# Mutations in a minibinder against a Kre9/Knh1-like protein

The target is a yeast cell wall synthesis Kre9/Knh1-like N-terminal domain-containing protein from Mycosphaerellaceae.

Target sequence: MQLQLLFLSTLSLVSAYTKPQADPTWNALRLPDVTHPVTKGKPFTVTWDGTPKEVDGVTVSLVLCRGNSNTCKIDDKALVEKIPASDKSWTWNVPCDLKAGTAKTDSGYGMLVIVDGTGEFQYSTQFSVLDNAEGC

Starting minibinder: SVEAGMRRLALDFARMTYAEAEARVRAIFGDRVRSADFQLIQDGDEYIFAARVHFRDGTAEEYRFAYPVPPQ

Predicted starting complex, target first:
Amino acid sequence: MQLQLLFLSTLSLVSAYTKPQADPTWNALRLPDVTHPVTKGKPFTVTWDGTPKEVDGVTVSLVLCRGNSNTCKIDDKALVEKIPASDKSWTWNVPCDLKAGTAKTDSGYGMLVIVDGTGEFQYSTQFSVLDNAEGC
Amino acid sequence: SVEAGMRRLALDFARMTYAEAEARVRAIFGDRVRSADFQLIQDGDEYIFAARVHFRDGTAEEYRFAYPVPPQ
Repeated sequence: MQLQLLFLSTLSLVSAYTKPQADPTWNALRLPDVTHPVTKGKPFTVTWDGTPKEVDGVTVSLVLCRGNSNTCKIDDKALVEKIPASDKSWTWNVPCDLKAGTAKTDSGYGMLVIVDGTGEFQYSTQFSVLDNAEGC
Repeated sequence: SVEAGMRRLALDFARMTYAEAEARVRAIFGDRVRSADFQLIQDGDEYIFAARVHFRDGTAEEYRFAYPVPPQ
């Protein structure tokens, strides 16, 4: 006699990046920032800091946060996943379909650098996304 | 306390302008504040409030609070 009660618990879809946590262990994400906007259709080099203790053997994912009223909503998908934190930079090919936005307004953007596994993160200050009619 | 003031600011931030939030920081820390940067990050049903306060002496302090998005 087999007592098999199969409880099919719904598996939560794991996001492609680790959910960010509130407890920071990192220096600030350096770029982009309020004075260094990104432009649609052009490359932009994202930079962050970290001591060797913070970055050695660690991977990070970069996630965009899009302005929505007085908040920014974190994207469901990362711009890039599981890159070496010790690189301290990554070049973002800014897509042409990214909505333009202005820092320190309800359309301003943020970027998170998130440690895979732990969810420790740093964030940019708000930055702008500039239109590019000619190149887009 | 400073942390309690910043936590209260975090809870109110969704209903403030950036200018109002900076005024609250100046009320908490006084005239030694040069500027402050804020992000209210929404991740599903959670808010993460992040603030970086820059002081006139060139130092900075960071404050972060996670709390649930109010029901609506």

Every structure and effect described here is a computed prediction, unconfirmed by experiment.

## Design 1: Q42W

Q: Binder Q42, in strand 1, makes backbone-to-backbone hydrogen bonds with target C72 and I74. What does tryptophan do here?

A: It is predicted to weaken binding greatly, and the starting design stays. No reliable bound arrangement emerges. The bulky indole may keep the two backbones from pairing.

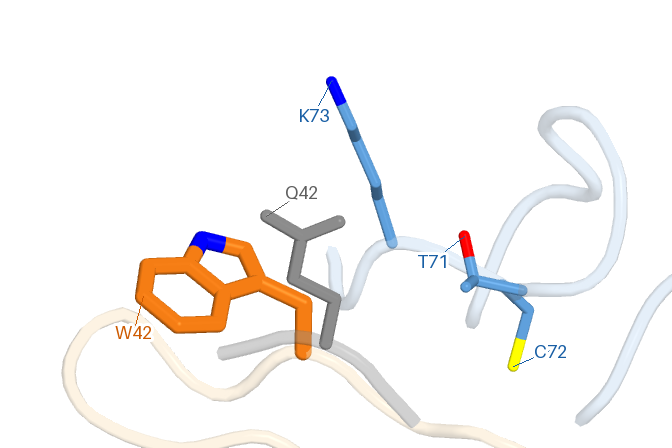
Q42W laid onto the earlier pose, with the old side chain gray, the new one orange and target T71, C72 and K73 blue. In every panel, a dashed line is a polar contact in that particular model; some don't hold up in repeat predictions, and the text doesn't count them.

## Design 2: L40I/I41M

Q: In binder strand 1, L40 touches target T71 and pairs with the C72 backbone, while I41 rests against target C65, L112 and F121. How does L40I/I41M fare?

A: Predicted affinity falls sharply, so neither mutation is kept. The binder's placement becomes uncertain. Both residues remain hydrophobic, which suggests that shape matters, though either change could be responsible.

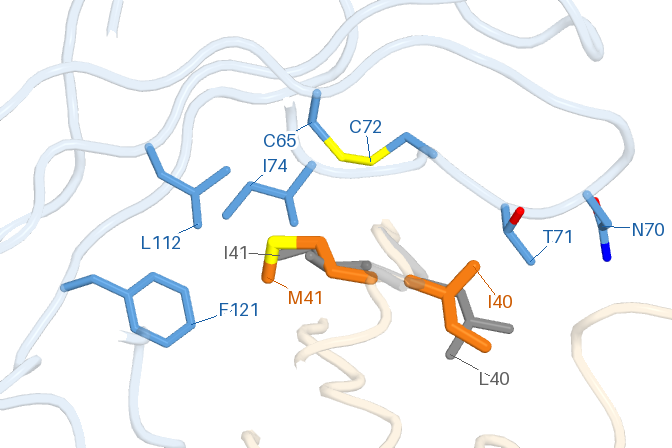
L40I/I41M overlaid on the earlier pose, near target C65, T71, C72, L112 and F121.

## Design 3: I41P

Q: What if binder I41, which contacts target C65, L112 and F121, becomes proline?

A: The design is predicted to bind far worse than the start and is dropped. Its position on the target is unresolved. Proline lacks a backbone NH and restricts the chain, so it probably distorts the strand between two residues that pair with the target.

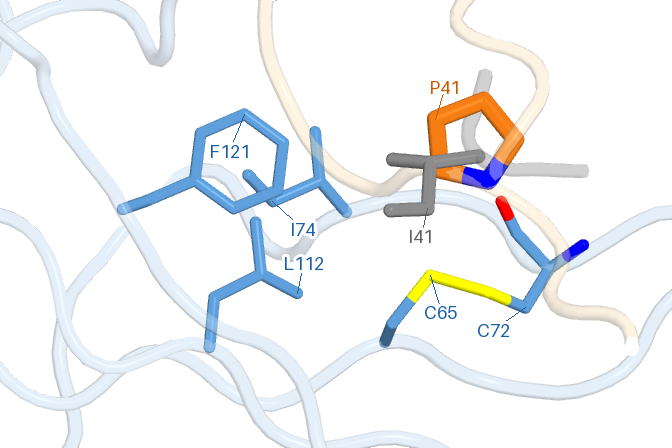
I41P placed on the earlier pose, with target C65, C72, I74, L112 and F121.

## Design 4: Q39Y

Q: Binder Q39, in strand 1, lies against target Y123 and hydrogen-bonds to the S124 backbone. What happens with tyrosine?

A: Q39Y is predicted to be highly damaging, leaving the start as the best design so far. There is no dependable complex to inspect. A rigid ring may be unable to fit and bond where the flexible amide does.

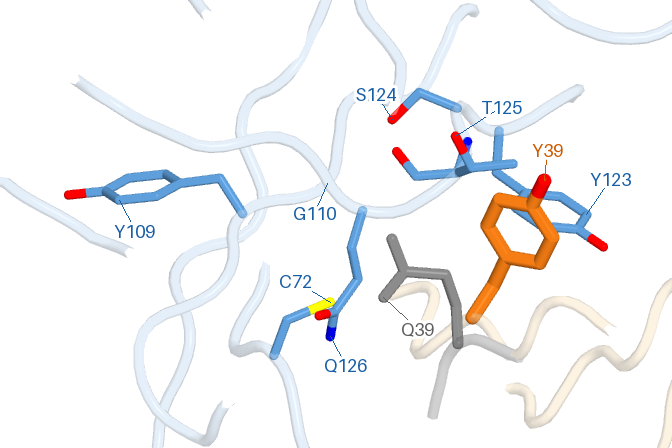
Q39Y overlaid on the earlier pose, near target Y123, S124, T125 and Q126.

## Design 5: E62Q/Y67F

Q: In binder strand 3, E62 only grazes target Q122, and Y67 has no consistent target contact. What comes of E62Q/Y67F?

A: The pair is predicted to strengthen binding, and both mutations carry forward. Binder Q62 hydrogen-bonds to target Q122, and binder D37, A51 and R52 gain hydrogen bonds with target Y123. An amide can donate as well as accept hydrogen bonds, which may suit this spot better than a carboxylate. Binder F67 still has no regular partner, but its contribution cannot be separated out.

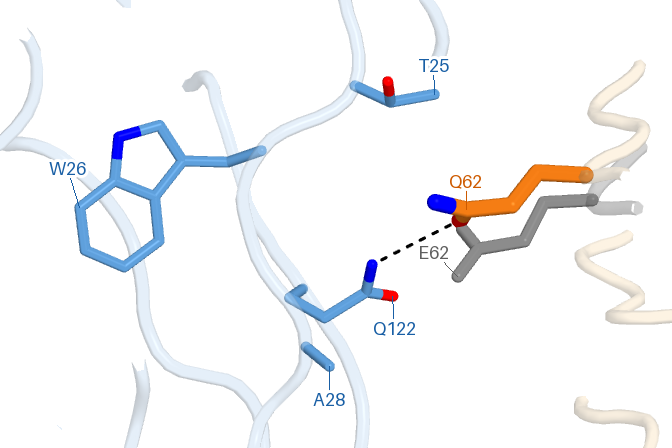
E62Q with target T25, W26, A28 and Q122.

## Design 6: L40S

Q: In the best design so far, binder L40 pairs its backbone with target C72. How does serine compare?

A: It greatly underperforms in silico, so leucine stays. Binder S40 keeps the pairing and touches and hydrogen-bonds to target T71. Elsewhere, binder I48 loses target A22, and binder A51 and R52 lose hydrogen bonds with target Y123. Leucine may help seat the whole sheet in a way that a local polar bond cannot replace.

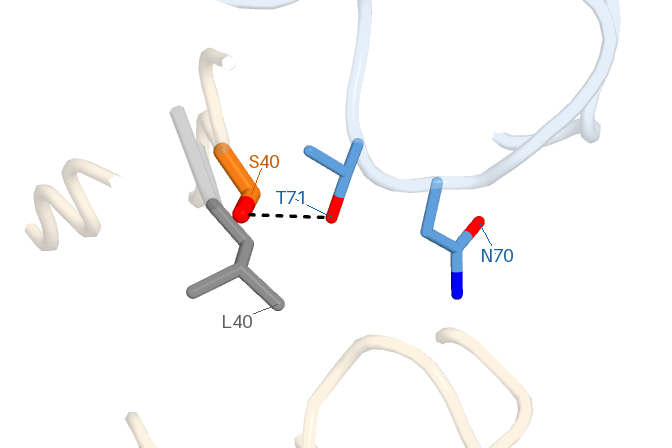
L40S beside target N70 and T71.

## Design 7: L40W/Q42E

Q: Binder L40 pairs with the backbone of target C72, and binder Q42 with those of C72 and I74. What is the effect of L40W/Q42E?

A: Predicted affinity falls steeply, and the pair is discarded. The backbone bonds persist, and binder E42 now leans on target K73. These contacts do not explain the loss.

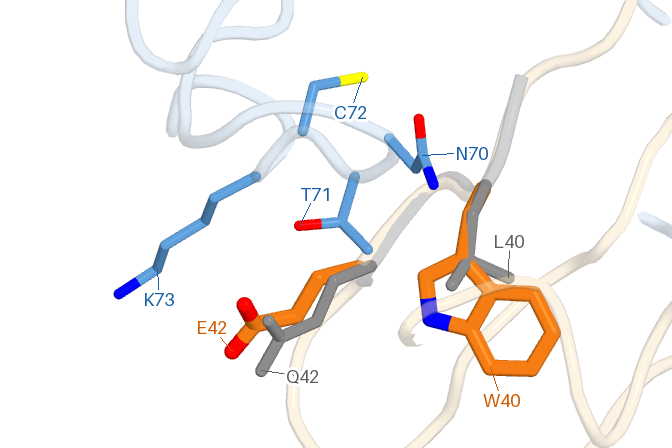
L40W/Q42E with target N70, T71, C72 and K73.

## Design 8: A50I

Q: Binder A50, in strand 2, sits against target Y123. How does isoleucine do in its place?

A: A50I is predicted to bind much worse, so alanine remains. Binder I50 reaches target F121 as well as Y123, binder I41 gains target C65, and binder Q62 gains Y123. However, binder D37, Q39 and A51 lose interactions with that tyrosine. The extra bulk probably disturbs how the ring sits on the binder's sheet.

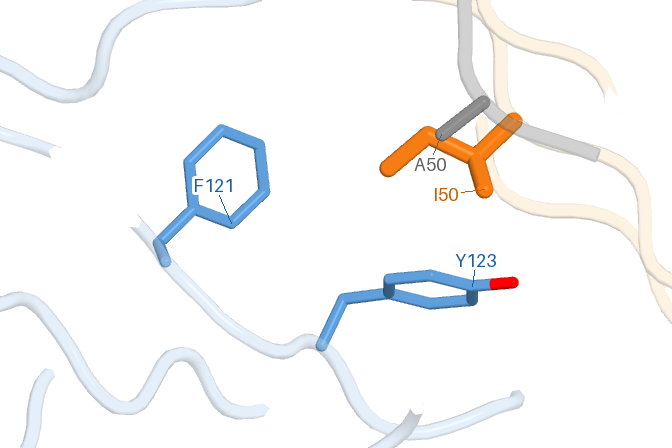
A50I with target F121 and Y123.

## Design 9: F13I/E46T

Q: Binder F13, in helix 1, rests on target N70 and makes a backbone hydrogen bond to it. Binder E46, in strand 2, has no lasting target contact at this stage. What does F13I/E46T do?

A: Predicted affinity rises, making this the best design so far. Binder I13 only brushes N70, and binder T46 has no regular partner. Binder Y18 gains contact with target S69, binder L40 pairs with the S69 backbone, and binder Q39 hydrogen-bonds to target Q126, although binder A51 loses its bond to target Y123. A smaller residue at 13 may let the target's S69 loop settle closer, but either mutation could contribute.

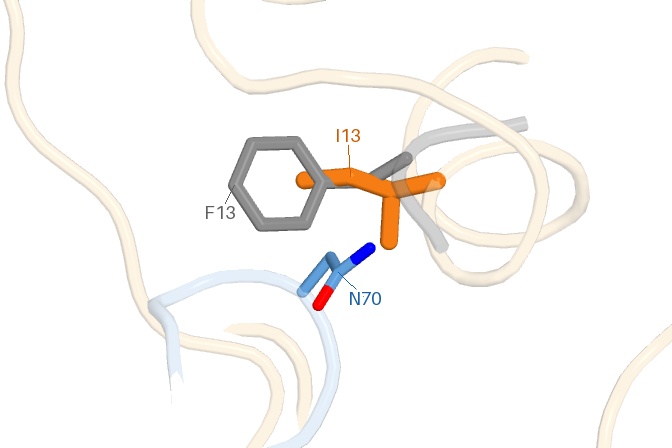
F13I beside target N70.

## Design 10: I41K/A51L

Q: Binder I41 contacts target L112 and F121, while binder A51, in strand 2, skims target Y123. What follows from I41K/A51L?

A: The combination is predicted to weaken binding severely and is set aside. The binder cannot be placed with confidence. Burying a lysine charge against hydrophobic residues is a plausible cause, though the larger leucine may also interfere.

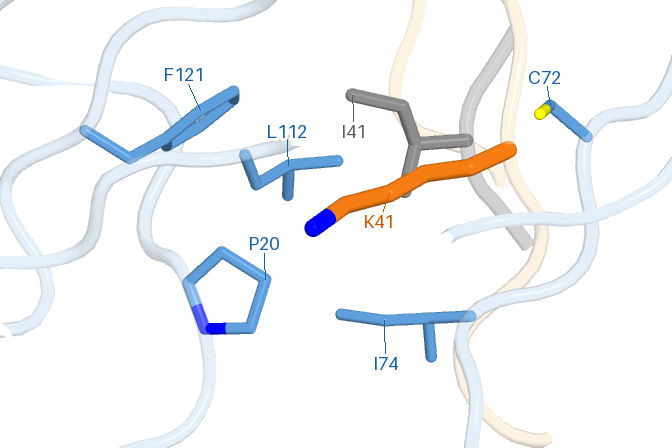
I41K laid onto the earlier pose, with target P20, C72, I74, L112 and F121.

## Design 11: F38L/I41V

Q: In binder strand 1, F38 touches target S69 and makes a backbone hydrogen bond to it, and I41 meets target L112 and F121. How does F38L/I41V compare?

A: It underperforms in silico by a wide margin and is not retained. Binder L38 loses S69, and binder V41 touches target C65 instead of L112 and F121. New contacts form at target N70 and T71, while hydrogen bonds to target Y123 and Q126 disappear. The smaller side chains may let the strand shift.

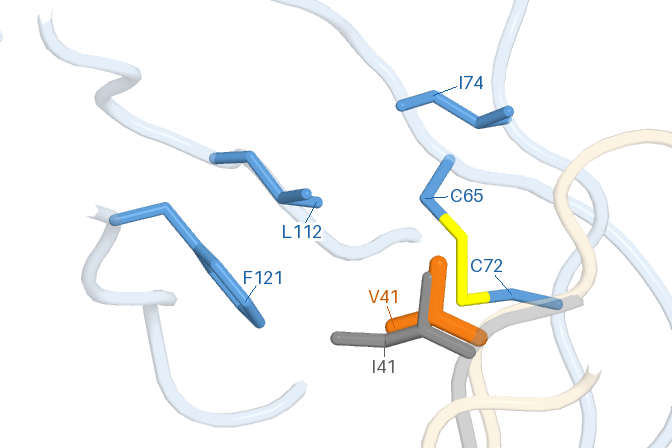
I41V with target C65, C72, I74, L112 and F121.

## Design 12: I13V

Q: Binder I13, in helix 1, makes only glancing contact with target N70. What happens with valine?

A: I13V is predicted to be advantageous and joins the best design so far. Valine also just grazes N70, and binder Q42 loses a contact with target T71. The contacts offer no clear explanation, though a smaller side chain may fit more comfortably beside this target loop.

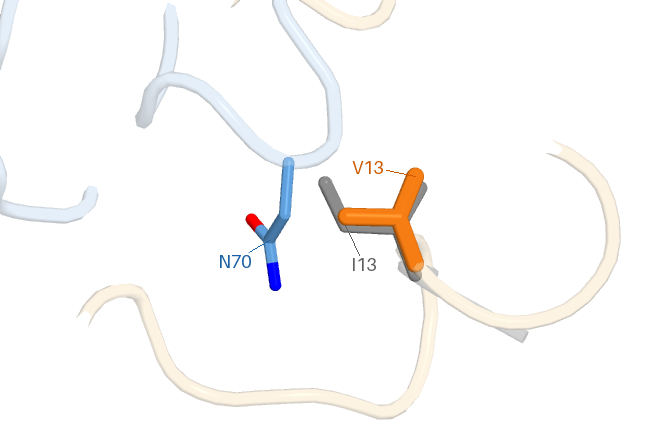
I13V beside target N70.

## Design 13: Q62M/R64M

Q: In binder strand 3, Q62 and R64 both hydrogen-bond to target Q122. R64 also lies along target A22, T25 and F121 and bonds to the F121 backbone. What if both become methionine?

A: The design is predicted to bind far worse, so both polar residues stay. Binder M64 keeps the packing without the hydrogen bonds, and binder M62 scarcely reaches target Q122 and Y123. Binder R52 also loses interactions with Y123. This patch seems to need polar groups that methionine cannot supply.

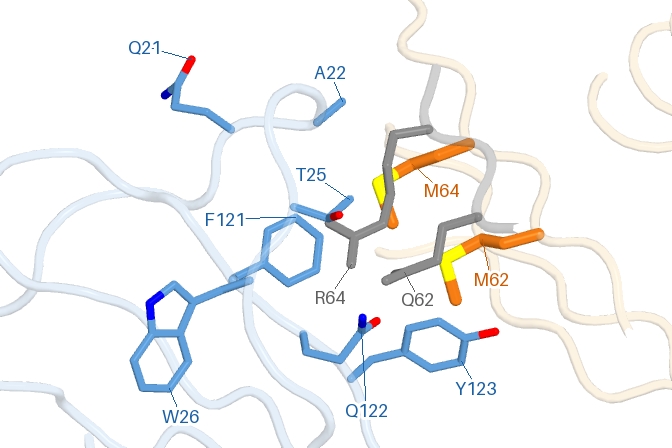
Q62M/R64M near target A22, T25, F121, Q122 and Y123.

## Design 14: M16S

Q: Binder M16, in a loop, hydrogen-bonds through its backbone to target N70. How does serine fare?

A: Predicted affinity falls a long way, and methionine is kept. The backbone bond survives, but binder V13 and T17 now bond to N70 in place of binder A14, and binder Y18 and F38 lose target S69. Methionine may hold the binder's loop in a shape that supports those S69 contacts.

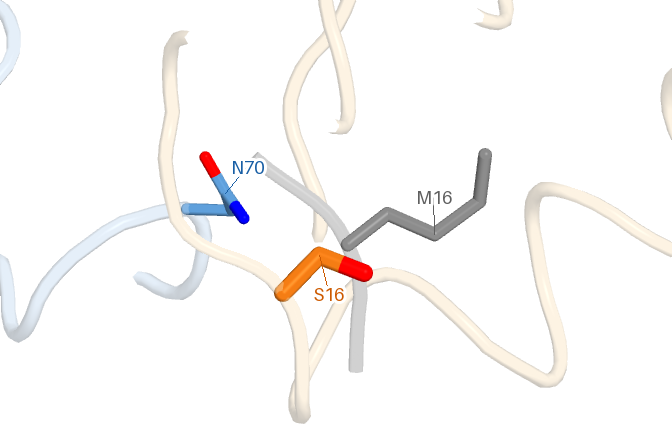
M16S beside target N70.

## Design 15: D37T/F38I

Q: In binder strand 1, D37 hydrogen-bonds to target Y123 through both backbone and side chain and touches target T125. Binder F38 rests on target S69. What does D37T/F38I do?

A: It is predicted to be very damaging and is not adopted. Binder T37 keeps the side-chain bond and the T125 contact but loses the backbone bond. Binder I38 has no stable partner, and binder Q39 loses target S69 and S124. Adjacent beta-branched residues may reposition the strand, though their separate effects are unknown.

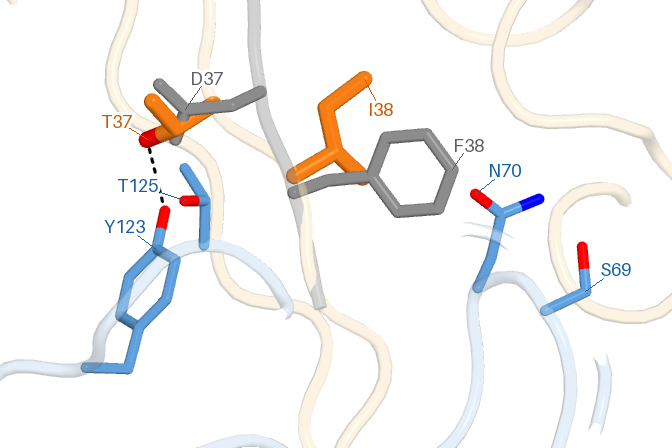
D37T/F38I with target S69, N70, Y123 and T125.

## Design 16: Q39N/D43I

Q: Binder Q39 touches target S69 and Y123 and hydrogen-bonds to target Q126 and the S124 backbone. Further along strand 1, binder D43 contacts target K19 and I74, forming a salt bridge with the lysine. What results from Q39N/D43I?

A: This pair is predicted to weaken binding greatly and is left behind. Binder N39 retains only the S124 bond, while binder I43 touches target K19, P20 and I74 with no salt bridge. Both the shorter amide and the missing charge could matter.

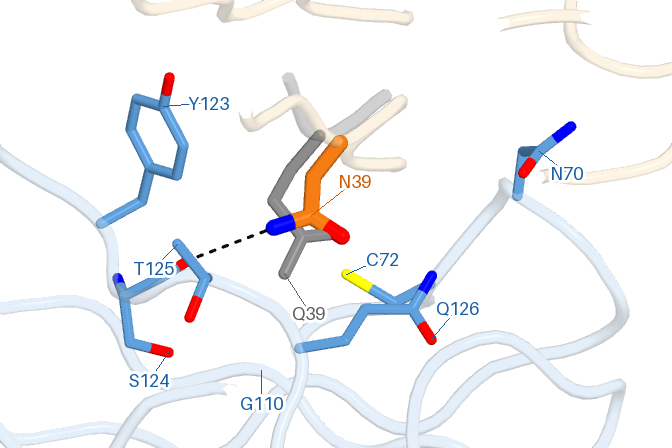
Q39N near target Y123, S124, T125 and Q126.

## Design 17: A14G/L40F

Q: Binder A14, in a loop, makes a backbone hydrogen bond to target N70. Binder L40 touches N70 and pairs with the backbones of target S69 and C72. How does A14G/L40F fare?

A: It is predicted to bind much worse, and neither mutation is kept. Binder G14 loses its bond, and binder F40 keeps the C72 pairing but trades S69 and N70 for target T71. Binder Y18, F38 and Q39 also lose S69. A more flexible loop, a bulkier ring or both may unsettle this region.

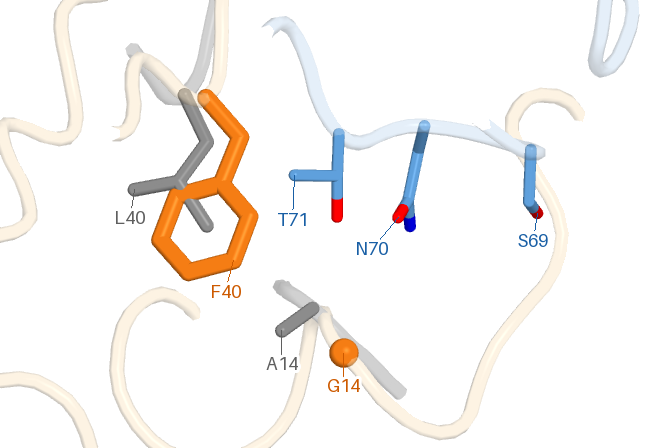
A14G/L40F with target S69, N70 and T71.

## The best design overall: F13V/E46T/E62Q/Y67F

Design 12 ranks highest and is predicted to bind far better than the start.

Final sequence: SVEAGMRRLALDVARMTYAEAEARVRAIFGDRVRSADFQLIQDGDTYIFAARVHFRDGTAEQYRFAFPVPPQ

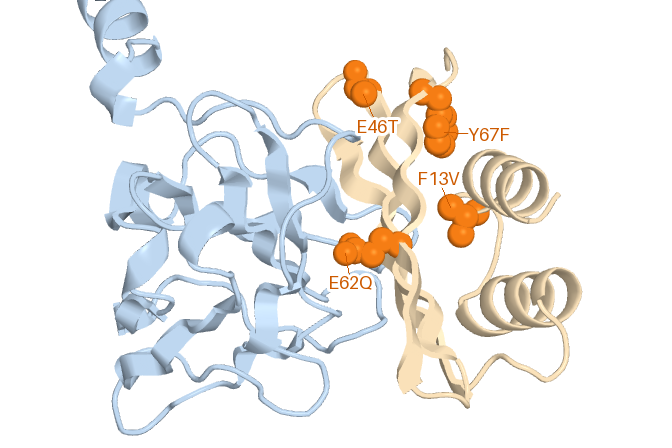
The whole final complex, with the target pale blue, the binder pale orange and side chains that differ from the start as orange spheres.

## What this target wants from a binder

The predictions favor an interface built on binder strand 1, where L40 and Q42 pair with the target backbone at S69, C72 and I74. Between them, binder I41 supplies a branched hydrophobic side chain for target L112 and F121. Binder Q39 offers an amide long enough to reach target S124 and Q126, and binder D43 places a negative charge by target K19.

Around target Y123, the favored binder has a small A50 flanked by polar D37 and R52. Hydrophobic binder I48 covers target P20 to A22 and F121, while binder Q62 and R64 provide hydrogen bonds to target Q122. Beside the target's S69/N70 loop, the predictions prefer a small valine at binder position 13, with A14, M16 and the aromatic Y18 and F38 retained.

Single mutations argue against tyrosine at binder position 39, serine at 16 or 40, proline at 41, tryptophan at 42 and isoleucine at 50. Paired mutations suggest, less directly, avoiding aromatics at 40, a charge at 41, smaller aliphatic residues at 38, and hydrophobic replacements at 43, 62 and 64. Overall, the predictions favor preserving the fit around target S69 and Y123 over adding a local contact at its expense.